Biochemist: The target is a DUF4304 domain-containing protein from Streptomyces.

Target sequence: MKELSDFLKEFVTPKLKPLGFRKKGQLYRLDGDSGDVAFISFAPMRIDPCAVVFHVSCLFVPEPYWQFLNRQYMVAGVPEVNQSGALASYSLMPPDSAAHDPASWGVDRTRWAFGDRNRAEVGKVLGEALVAEVPRIRQLLVRENLLAAIQSPETPSIRRRGALQSELLLMVDDYPREKLQDLLSRIDEDHPFIELFTRWADMRRGLLP

Starting binder sequence: MSDREILELIKKLFEEAKEDVKKNGASMMDLERIAFLYMMLEDLLEDNKGDPELYKKLEEAAKEVYEVHKEVRKEVRAR

The two are predicted to dock like this:
């Protein structure tokens, strides 16, 4: 969507690029120290001909999680275009002044929107909200902090996988083998994850030929 | 690609894995293929708790894939 792309170039890129983000299409990427990656994603929705409507998400892709998925996608034969990439994600919600307010539905607090009259105001609000969010995004690029957030009882959860699976994948390099085995023992013994994880983790840590 | 379309892709890949097991016997590769498809279904279930029709279809697929995984695992381990 060209209108959203131009809007992002004008109001978002100038705020995020100095903070270390690199833009690729409608994604802004931030690299962590260990090869872990965060994205800010802008997903357009064609639900109102009079407005540019979009959703804003923060996505977290730790390097061991990505390697695990990429290996398994290759084995299962899933085309790369269909692969989900986030261990955790959450939405950045607009304030009422920047939220989609269709004439027939009322204010939609989950979606950002702008038209000609409020484009600059929504751009300013979004830029400020993104800058304010960057410290949390940086914290979640640290694996221990992401683990705590995934394990948080708050709703909605940012976790996109089962709780034990997420911990095992995130902490595969940092936990001793005994702790990994203890966590695996808490998963139903017939669950397919156990052998997938064990074989991959052994290969990753240099424990298999 | 919608989650409904992803479910159809999973079913196609599952049938291919089952056909390979029938034709060539169970392998570690088949076991991992089926295991990964189950994990994709788990993710779709978590993402679609708010769509009862799709959720039921996902549950049915996940149950079948889980049981076949158990059978293939036994065959692989017996070798």
């Amino acid at each position: 969507m060209k209108e959203l792309s131009d809007f992002l170039k004008e109001f978002v890129t100038p705020k995020l690029k100095p903070l270390g983000f690199r833009k690729k299409g409608q994604l802004y990427r931030l690299d962590g120290d260990s090869g872990d990656v965060a994205f800010i994603s802008f997903a357009p929705m064609r639900i109102d001909p009079c407005a540019v409507v979009f959703h804003v998400s923060c996505l977290f892709v730790p390097e061991p999680y990505w390697q695990f998925l990429n290996r398994q996608y290759m084995v299962a034969g899933v085309p790369e275009v269909n692969q989900s990439g986030a261990l955790a994600s959450y939405s950045l919600m607009p304030p009422d002044s920047a939220a989609h307010d269709p004439a027939s539905w009322g204010v939609d607090r989950t979606r950002w929107a702008f038209g000609d009259r409020n484009r600059a105001e929504v751009g300013k609000v979004l830029g400020e909200a993104l800058v304010a969010e960057v410290p949390r995004i940086r914290q979640l690029l640290v694996r221990e902090n992401l683990l705590a957030a995934i394990q948080s009882p708050e709703t909605p959860s940012i976790r996109r996988r089962g709780a034990l699976q997420s911990e095992l994948l995130l902490m595969v390099d940092d936990y001793p083998r005994e702790k990994l085995q203890d966590l695996l023992s808490r998963i139903d013994e017939d669950h397919p994850f156990i052998e997938l994880f064990t074989r991959w983790a052994d290969m990753r840590r240099g424990l298999l030929p | 690609m919608s989650d409904r379309e992803i479910l159809e892709l999973i079913k196609k890949l599952f049938e291919e894995a089952k056909e390979d097991v029938k034709k060539n016997g169970a392998s570690m590769m088949d076991l991992e293929r089926i295991a990964f498809l189950y994990m994709m279904l788990e993710d779709l279930l978590e993402d679609n708790k708010g769509d009862p029709e799709l959720y039921k279809k996902l549950e049915e697929a996940a149950k079948e894939v889980y049981e076949v995984h158990k059978e293939v695992r036994k065959e692989v381990r017996a070798r």

Structural biologist: All the structures and binding changes here are computed predictions, with no measurement to confirm them.

Biochemist: The first step is Tyr38Met, in the binder's second helix, where the tyrosine rests against target His191 and Pro192. Does it make a better binder?

Structural biologist: No, it's predicted to be no different. The binder shifts, and Met38 meets target Pro192 and Phe193. New packing appears elsewhere, but hydrogen bonds to target His191 and Asp188 go, so gains and losses may cancel. The starting design remains the parent, the one we build on.

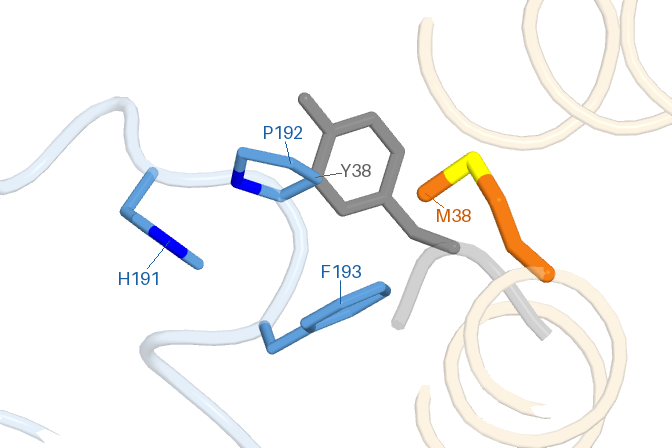
Binder Tyr38Met beside target His191, Pro192 and Phe193, with the old side chain gray, the new one orange and target residues blue. Throughout, dashed lines are the polar contacts of just the one model drawn; some don't hold up in repeat predictions, and the text doesn't count them.

Biochemist: Binder Lys57, in helix 3, has no lasting contact with the target. Would you call Lys57Gln stronger or weaker?

Structural biologist: Neither; the prediction is comparable to before. Glutamine doesn't engage the target either, which probably explains it, although binder Leu13 slips off target Val78. We keep the lysine.

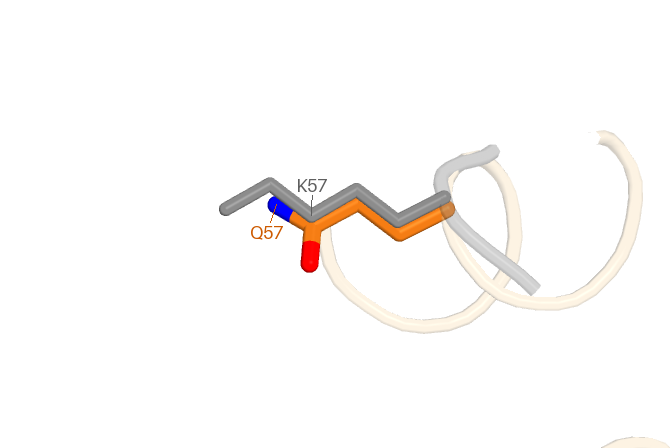
Binder Lys57Gln, with no target residue near enough to draw.

Biochemist: Glu32, in binder helix 2, forms salt bridges with target Arg71 and Arg199 and touches Leu196. Does Glu32Trp sacrifice binding strength?

Structural biologist: Yes, a great deal in the prediction, and the binder can't be placed reliably. A bulky, neutral ring can't pair with those arginines as a carboxylate does, which is the likely cost.

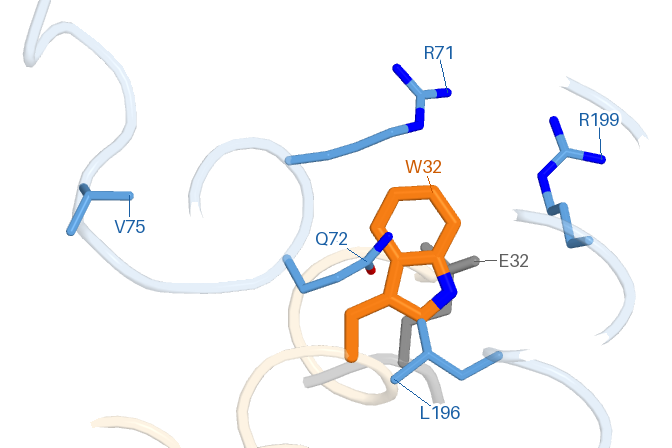
Binder Glu32Trp among target Arg71, Gln72, Val75, Leu196 and Arg199.

Biochemist: In binder helix 3, Tyr66 hydrogen-bonds to target Asp188 and lies against Asp190 and Pro192. Does Tyr66Asn improve the binder?

Structural biologist: No, it's predicted to be worse. Asn66 only grazes target Asp190 and Pro192, and binder Arg73 loses its hydrogen bond to the backbone of target Glu189. Asparagine seems too short to cover this loop as the ring does.

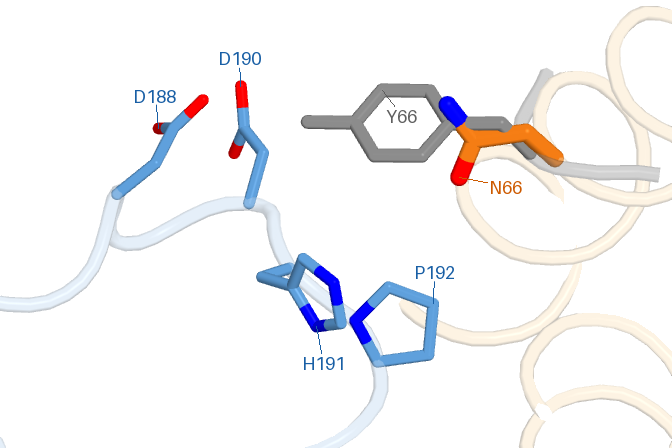
Binder Tyr66Asn next to target Asp188, Asp190, His191 and Pro192.

Biochemist: Leu9, in binder helix 1, touches target Asn82. With Leu9Lys, is binding stronger or weaker?

Structural biologist: Much weaker, as modelled. Lys9 finds no stable partner, binder Leu13 and Met40 lose target Val78, and binder Phe36 loses target Gln72. A charge here may unsettle the neighbouring hydrophobic cluster.

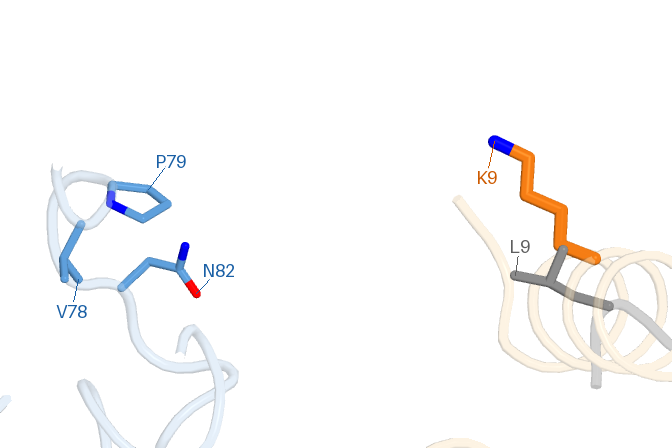
Binder Leu9Lys near target Val78, Pro79 and Asn82.

Biochemist: Arg33, in binder helix 2, lies along target Val75 and Ala76. Does Arg33Ser cost binding strength?

Structural biologist: Yes, the computed loss is large. Ser33 has no steady hold on the target, and binder Leu13 and Met40 again leave target Val78. Arginine's long hydrocarbon stem probably supplies packing that serine can't.

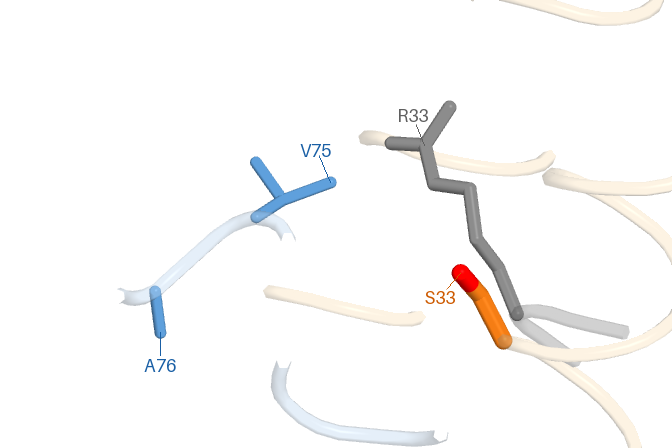
Binder Arg33Ser beside target Val75 and Ala76.

Biochemist: On the same helix, Ala35 sits against target Pro192 and Leu196. Does Ala35Tyr give a better binder?

Structural biologist: No, a far worse one by prediction, with no trustworthy bound arrangement to inspect. I'd infer that the helix comes too close to the target here to fit a ring in place of a methyl group.

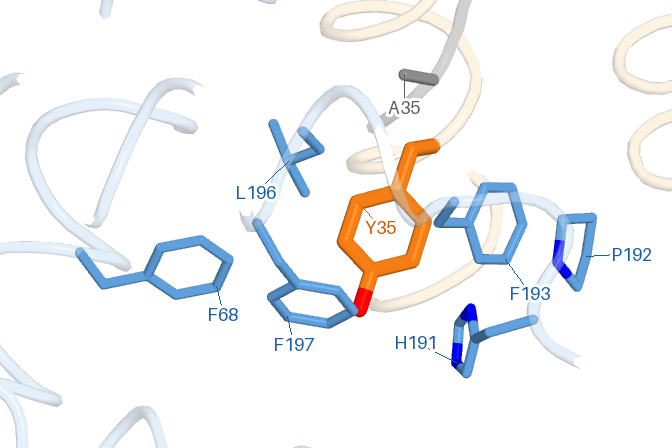
Binder Ala35Tyr amid target Phe68, Pro192, Phe193, Leu196 and Phe197.

Biochemist: Its neighbour Phe36 nestles against target Gln72, Tyr73 and Ala76. Would Phe36Asp bind more strongly or more weakly?

Structural biologist: Far more weakly, the prediction says, and the binder's position becomes uncertain. Aspartate removes a broad nonpolar surface and would put a charge where it probably has to shed water without compensation.

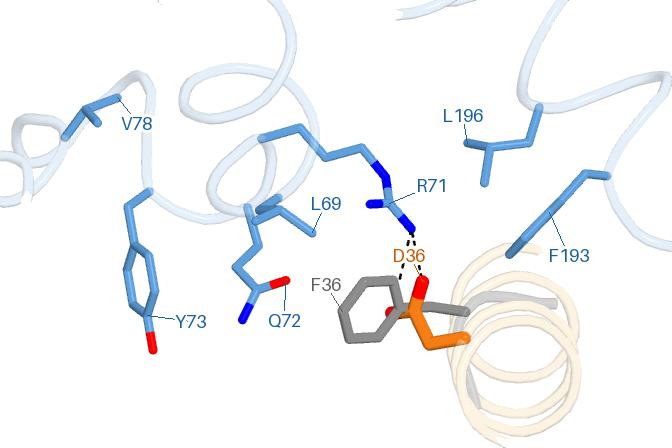
Binder Phe36Asp with target Leu69, Gln72, Tyr73, Val78 and Leu196.

Biochemist: Further along binder helix 2, Asp43 packs against target Arg161 and forms a salt bridge with it. Does Asp43Asn sacrifice strength?

Structural biologist: No, predicted strength is preserved. Asn43 merely brushes that arginine, so the bridge seems to add little, perhaps because water competes for both charges. With no gain, the parent stays.

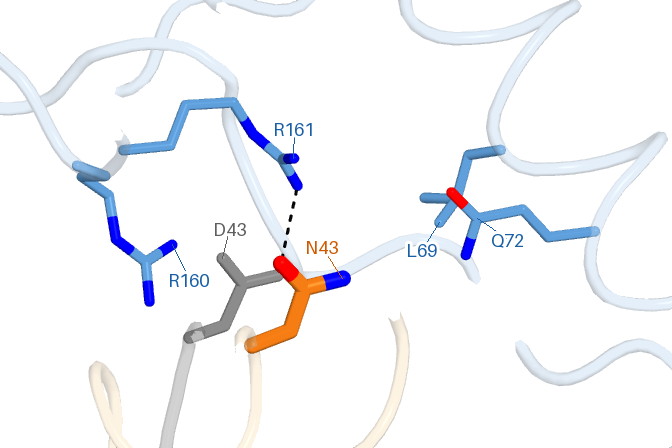
Binder Asp43Asn near target Leu69, Gln72, Arg160 and Arg161.

Biochemist: Ile34, also in binder helix 2, makes no consistent target contact. Is Ile34Leu an improvement?

Structural biologist: No, it's computed to be worse. Leu34 doesn't engage the target either, and binder Arg73 even gains a hydrogen bond to the backbone of target Asp190. The contacts don't explain this result.

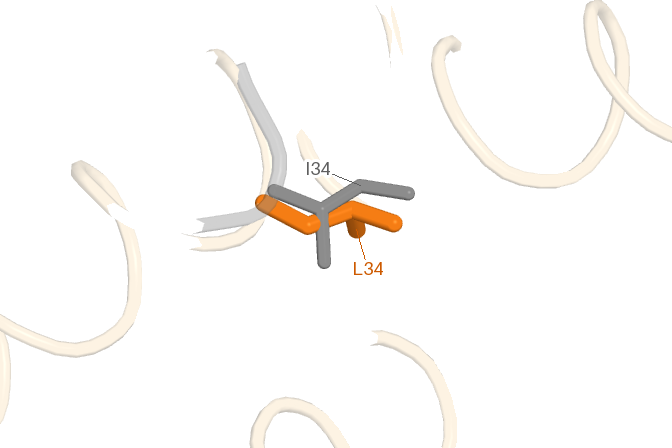
Binder Ile34Leu, with no target residue within drawing range.

Biochemist: Back to binder Phe36, against target Gln72, Tyr73 and Ala76. Would you call Phe36Met stronger or weaker than the parent?

Structural biologist: Weaker, by prediction. Met36 only skims target Arg71 and Leu196, while binder Leu13 and Met40 lose target Val78. Taken with the aspartate result, this suggests that the site needs the ring's shape and bulk as well as its nonpolar character.

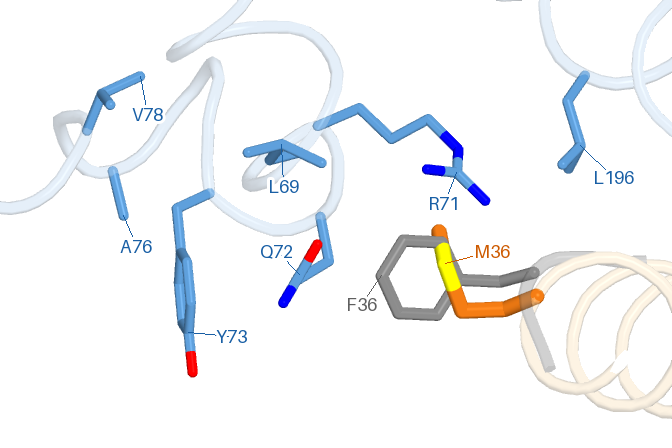
Binder Phe36Met among target Arg71, Gln72, Tyr73, Ala76 and Leu196.

Biochemist: Met28, in binder helix 2, just reaches target Arg199. Does Met28Phe give up binding strength?

Structural biologist: No, strength is expected to hold. Phe28 settles against that arginine, but binder Lys70 loses its salt bridge to target Asp190. It may be an even trade, and the mutation isn't kept.

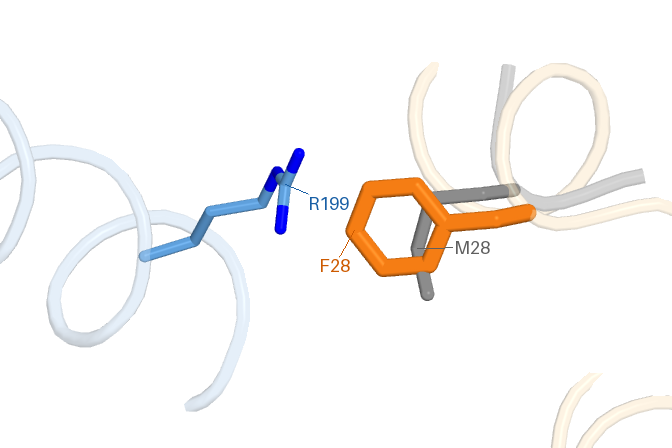
Binder Met28Phe beside target Arg199.

Biochemist: Met39, midway along that helix, contacts target Phe193 and Leu196. Does Met39Trp make a better binder?

Structural biologist: Yes, it's predicted to. Trp39 fits among target Tyr65, Phe68, Leu69, Arg161, Leu169 and Phe193, with a backbone hydrogen bond to Arg161. Binder Glu42 also gains a salt bridge to that arginine, though binder Arg73 loses one to target Asp190. The large indole probably fills a mostly hydrophobic pocket that methionine only partly occupies. This becomes the parent.

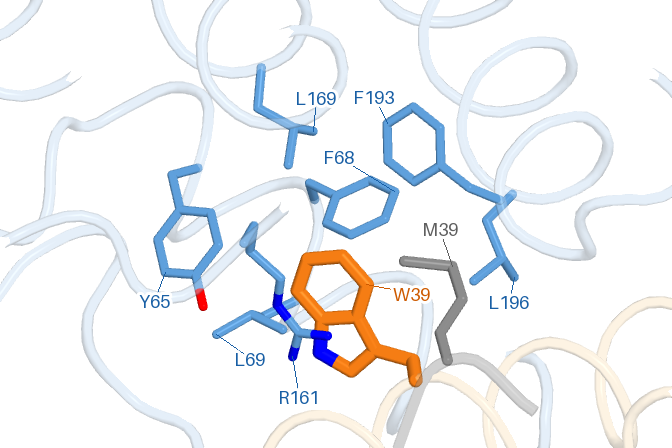
Binder Met39Trp surrounded by target Tyr65, Phe68, Leu69, Arg161, Leu169, Phe193 and Leu196.

Biochemist: In that parent, His69 of binder helix 3 touches target Pro192 and hydrogen-bonds to Glu195. Is His69Leu stronger or weaker?

Structural biologist: Stronger, as computed. Leu69 keeps the proline contact without the hydrogen bond. Packing rearranges elsewhere: binder Leu13 gains target Gly77 and binder Glu32 gains target Leu196, for instance, while binder Tyr38 leaves target His191. A nonpolar side chain may suit the proline ring better, though those shifts could contribute. The parent now carries Met39Trp and His69Leu.

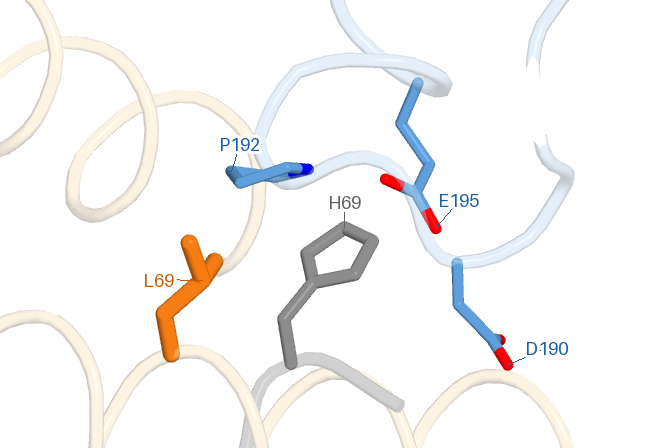
Binder His69Leu next to target Asp190, Pro192 and Glu195.

Biochemist: Ile6, in binder helix 1, lightly touches target Asn82. Does Ile6Thr sacrifice strength?

Structural biologist: No, modelled strength is about the same. Thr6 makes the same glancing contact, with small gains and losses elsewhere, so the position looks peripheral. The parent is unchanged.

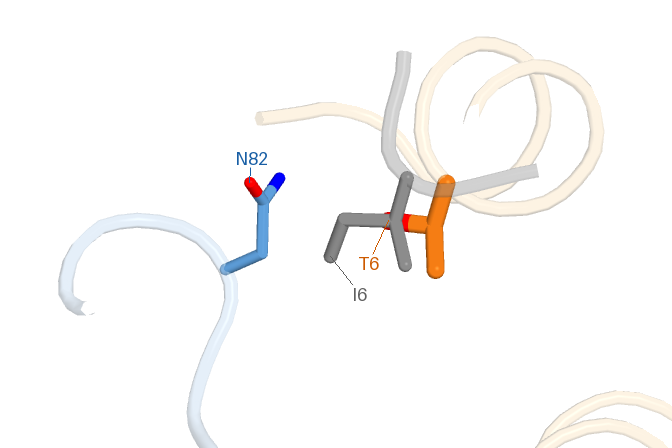
Binder Ile6Thr near target Asn82.

Biochemist: Leu31, in binder helix 2, leans on target Glu195. Does Leu31Arg make the binder better?

Structural biologist: No, it's predicted to be far worse. Arg31 keeps that contact and adds a salt bridge to the glutamate, but binder Met28 loses target Glu195 and Arg199, and binder Arg33 loses target Ala76. The new charge pair may displace useful packing, though that hardly explains so large a drop.

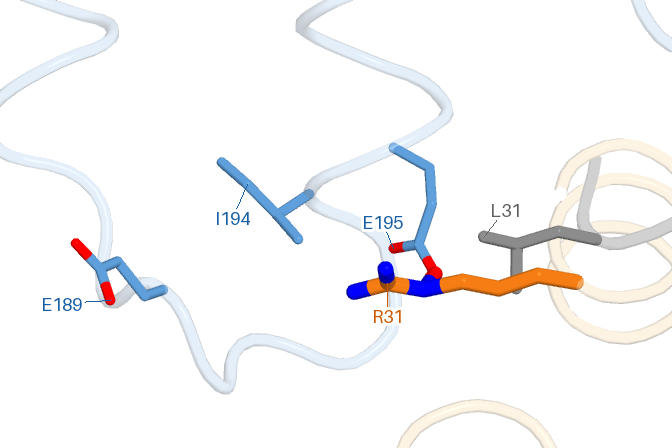
Binder Leu31Arg beside target Glu189, Ile194 and Glu195.

Biochemist: Which design comes out best overall?

Structural biologist: The one with Met39Trp and His69Leu. It's predicted to bind far better than the start, and its interface is modelled with confidence.

Final binder sequence: MSDREILELIKKLFEEAKEDVKKNGASMMDLERIAFLYWMLEDLLEDNKGDPELYKKLEEAAKEVYEVLKEVRKEVRAR

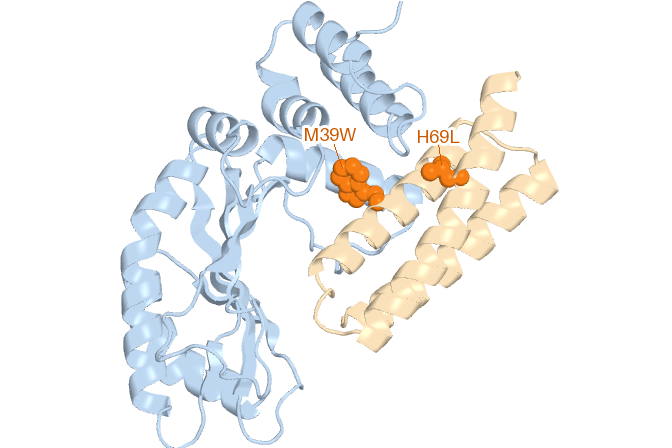
The whole final complex, with the target pale blue, the binder pale orange and the mutated side chains, Trp39 and Leu69, as orange spheres.

Biochemist: So what does this target want from a binder?

Structural biologist: The predictions favor an interface centred on binder helix 2. That means tryptophan at 39 for the pocket around target Tyr65, Phe68 and Phe193, phenylalanine at 36 against target Gln72 and Tyr73, and an acid at 32 to pair with target Arg71 and Arg199. They also favor a small residue at binder position 35 and a long one, arginine, at 33. On the flanks, binder Tyr66 and Leu69 cover target Pro192, while binder Leu9 and Leu13 meet the target loop around Val78.

They disfavor charge at binder positions 9 and 36, arginine at 31, bulky rings at 32 and 35, and short polar residues at 33 and 66. Even the mild swaps Phe36Met and Ile34Leu carry a predicted cost, whereas the mutations tried at 6, 28, 38, 43 and 57 are tolerated. Overall, the computed gains come with well-fitted nonpolar side chains, and an extra salt bridge is no guarantee of improvement.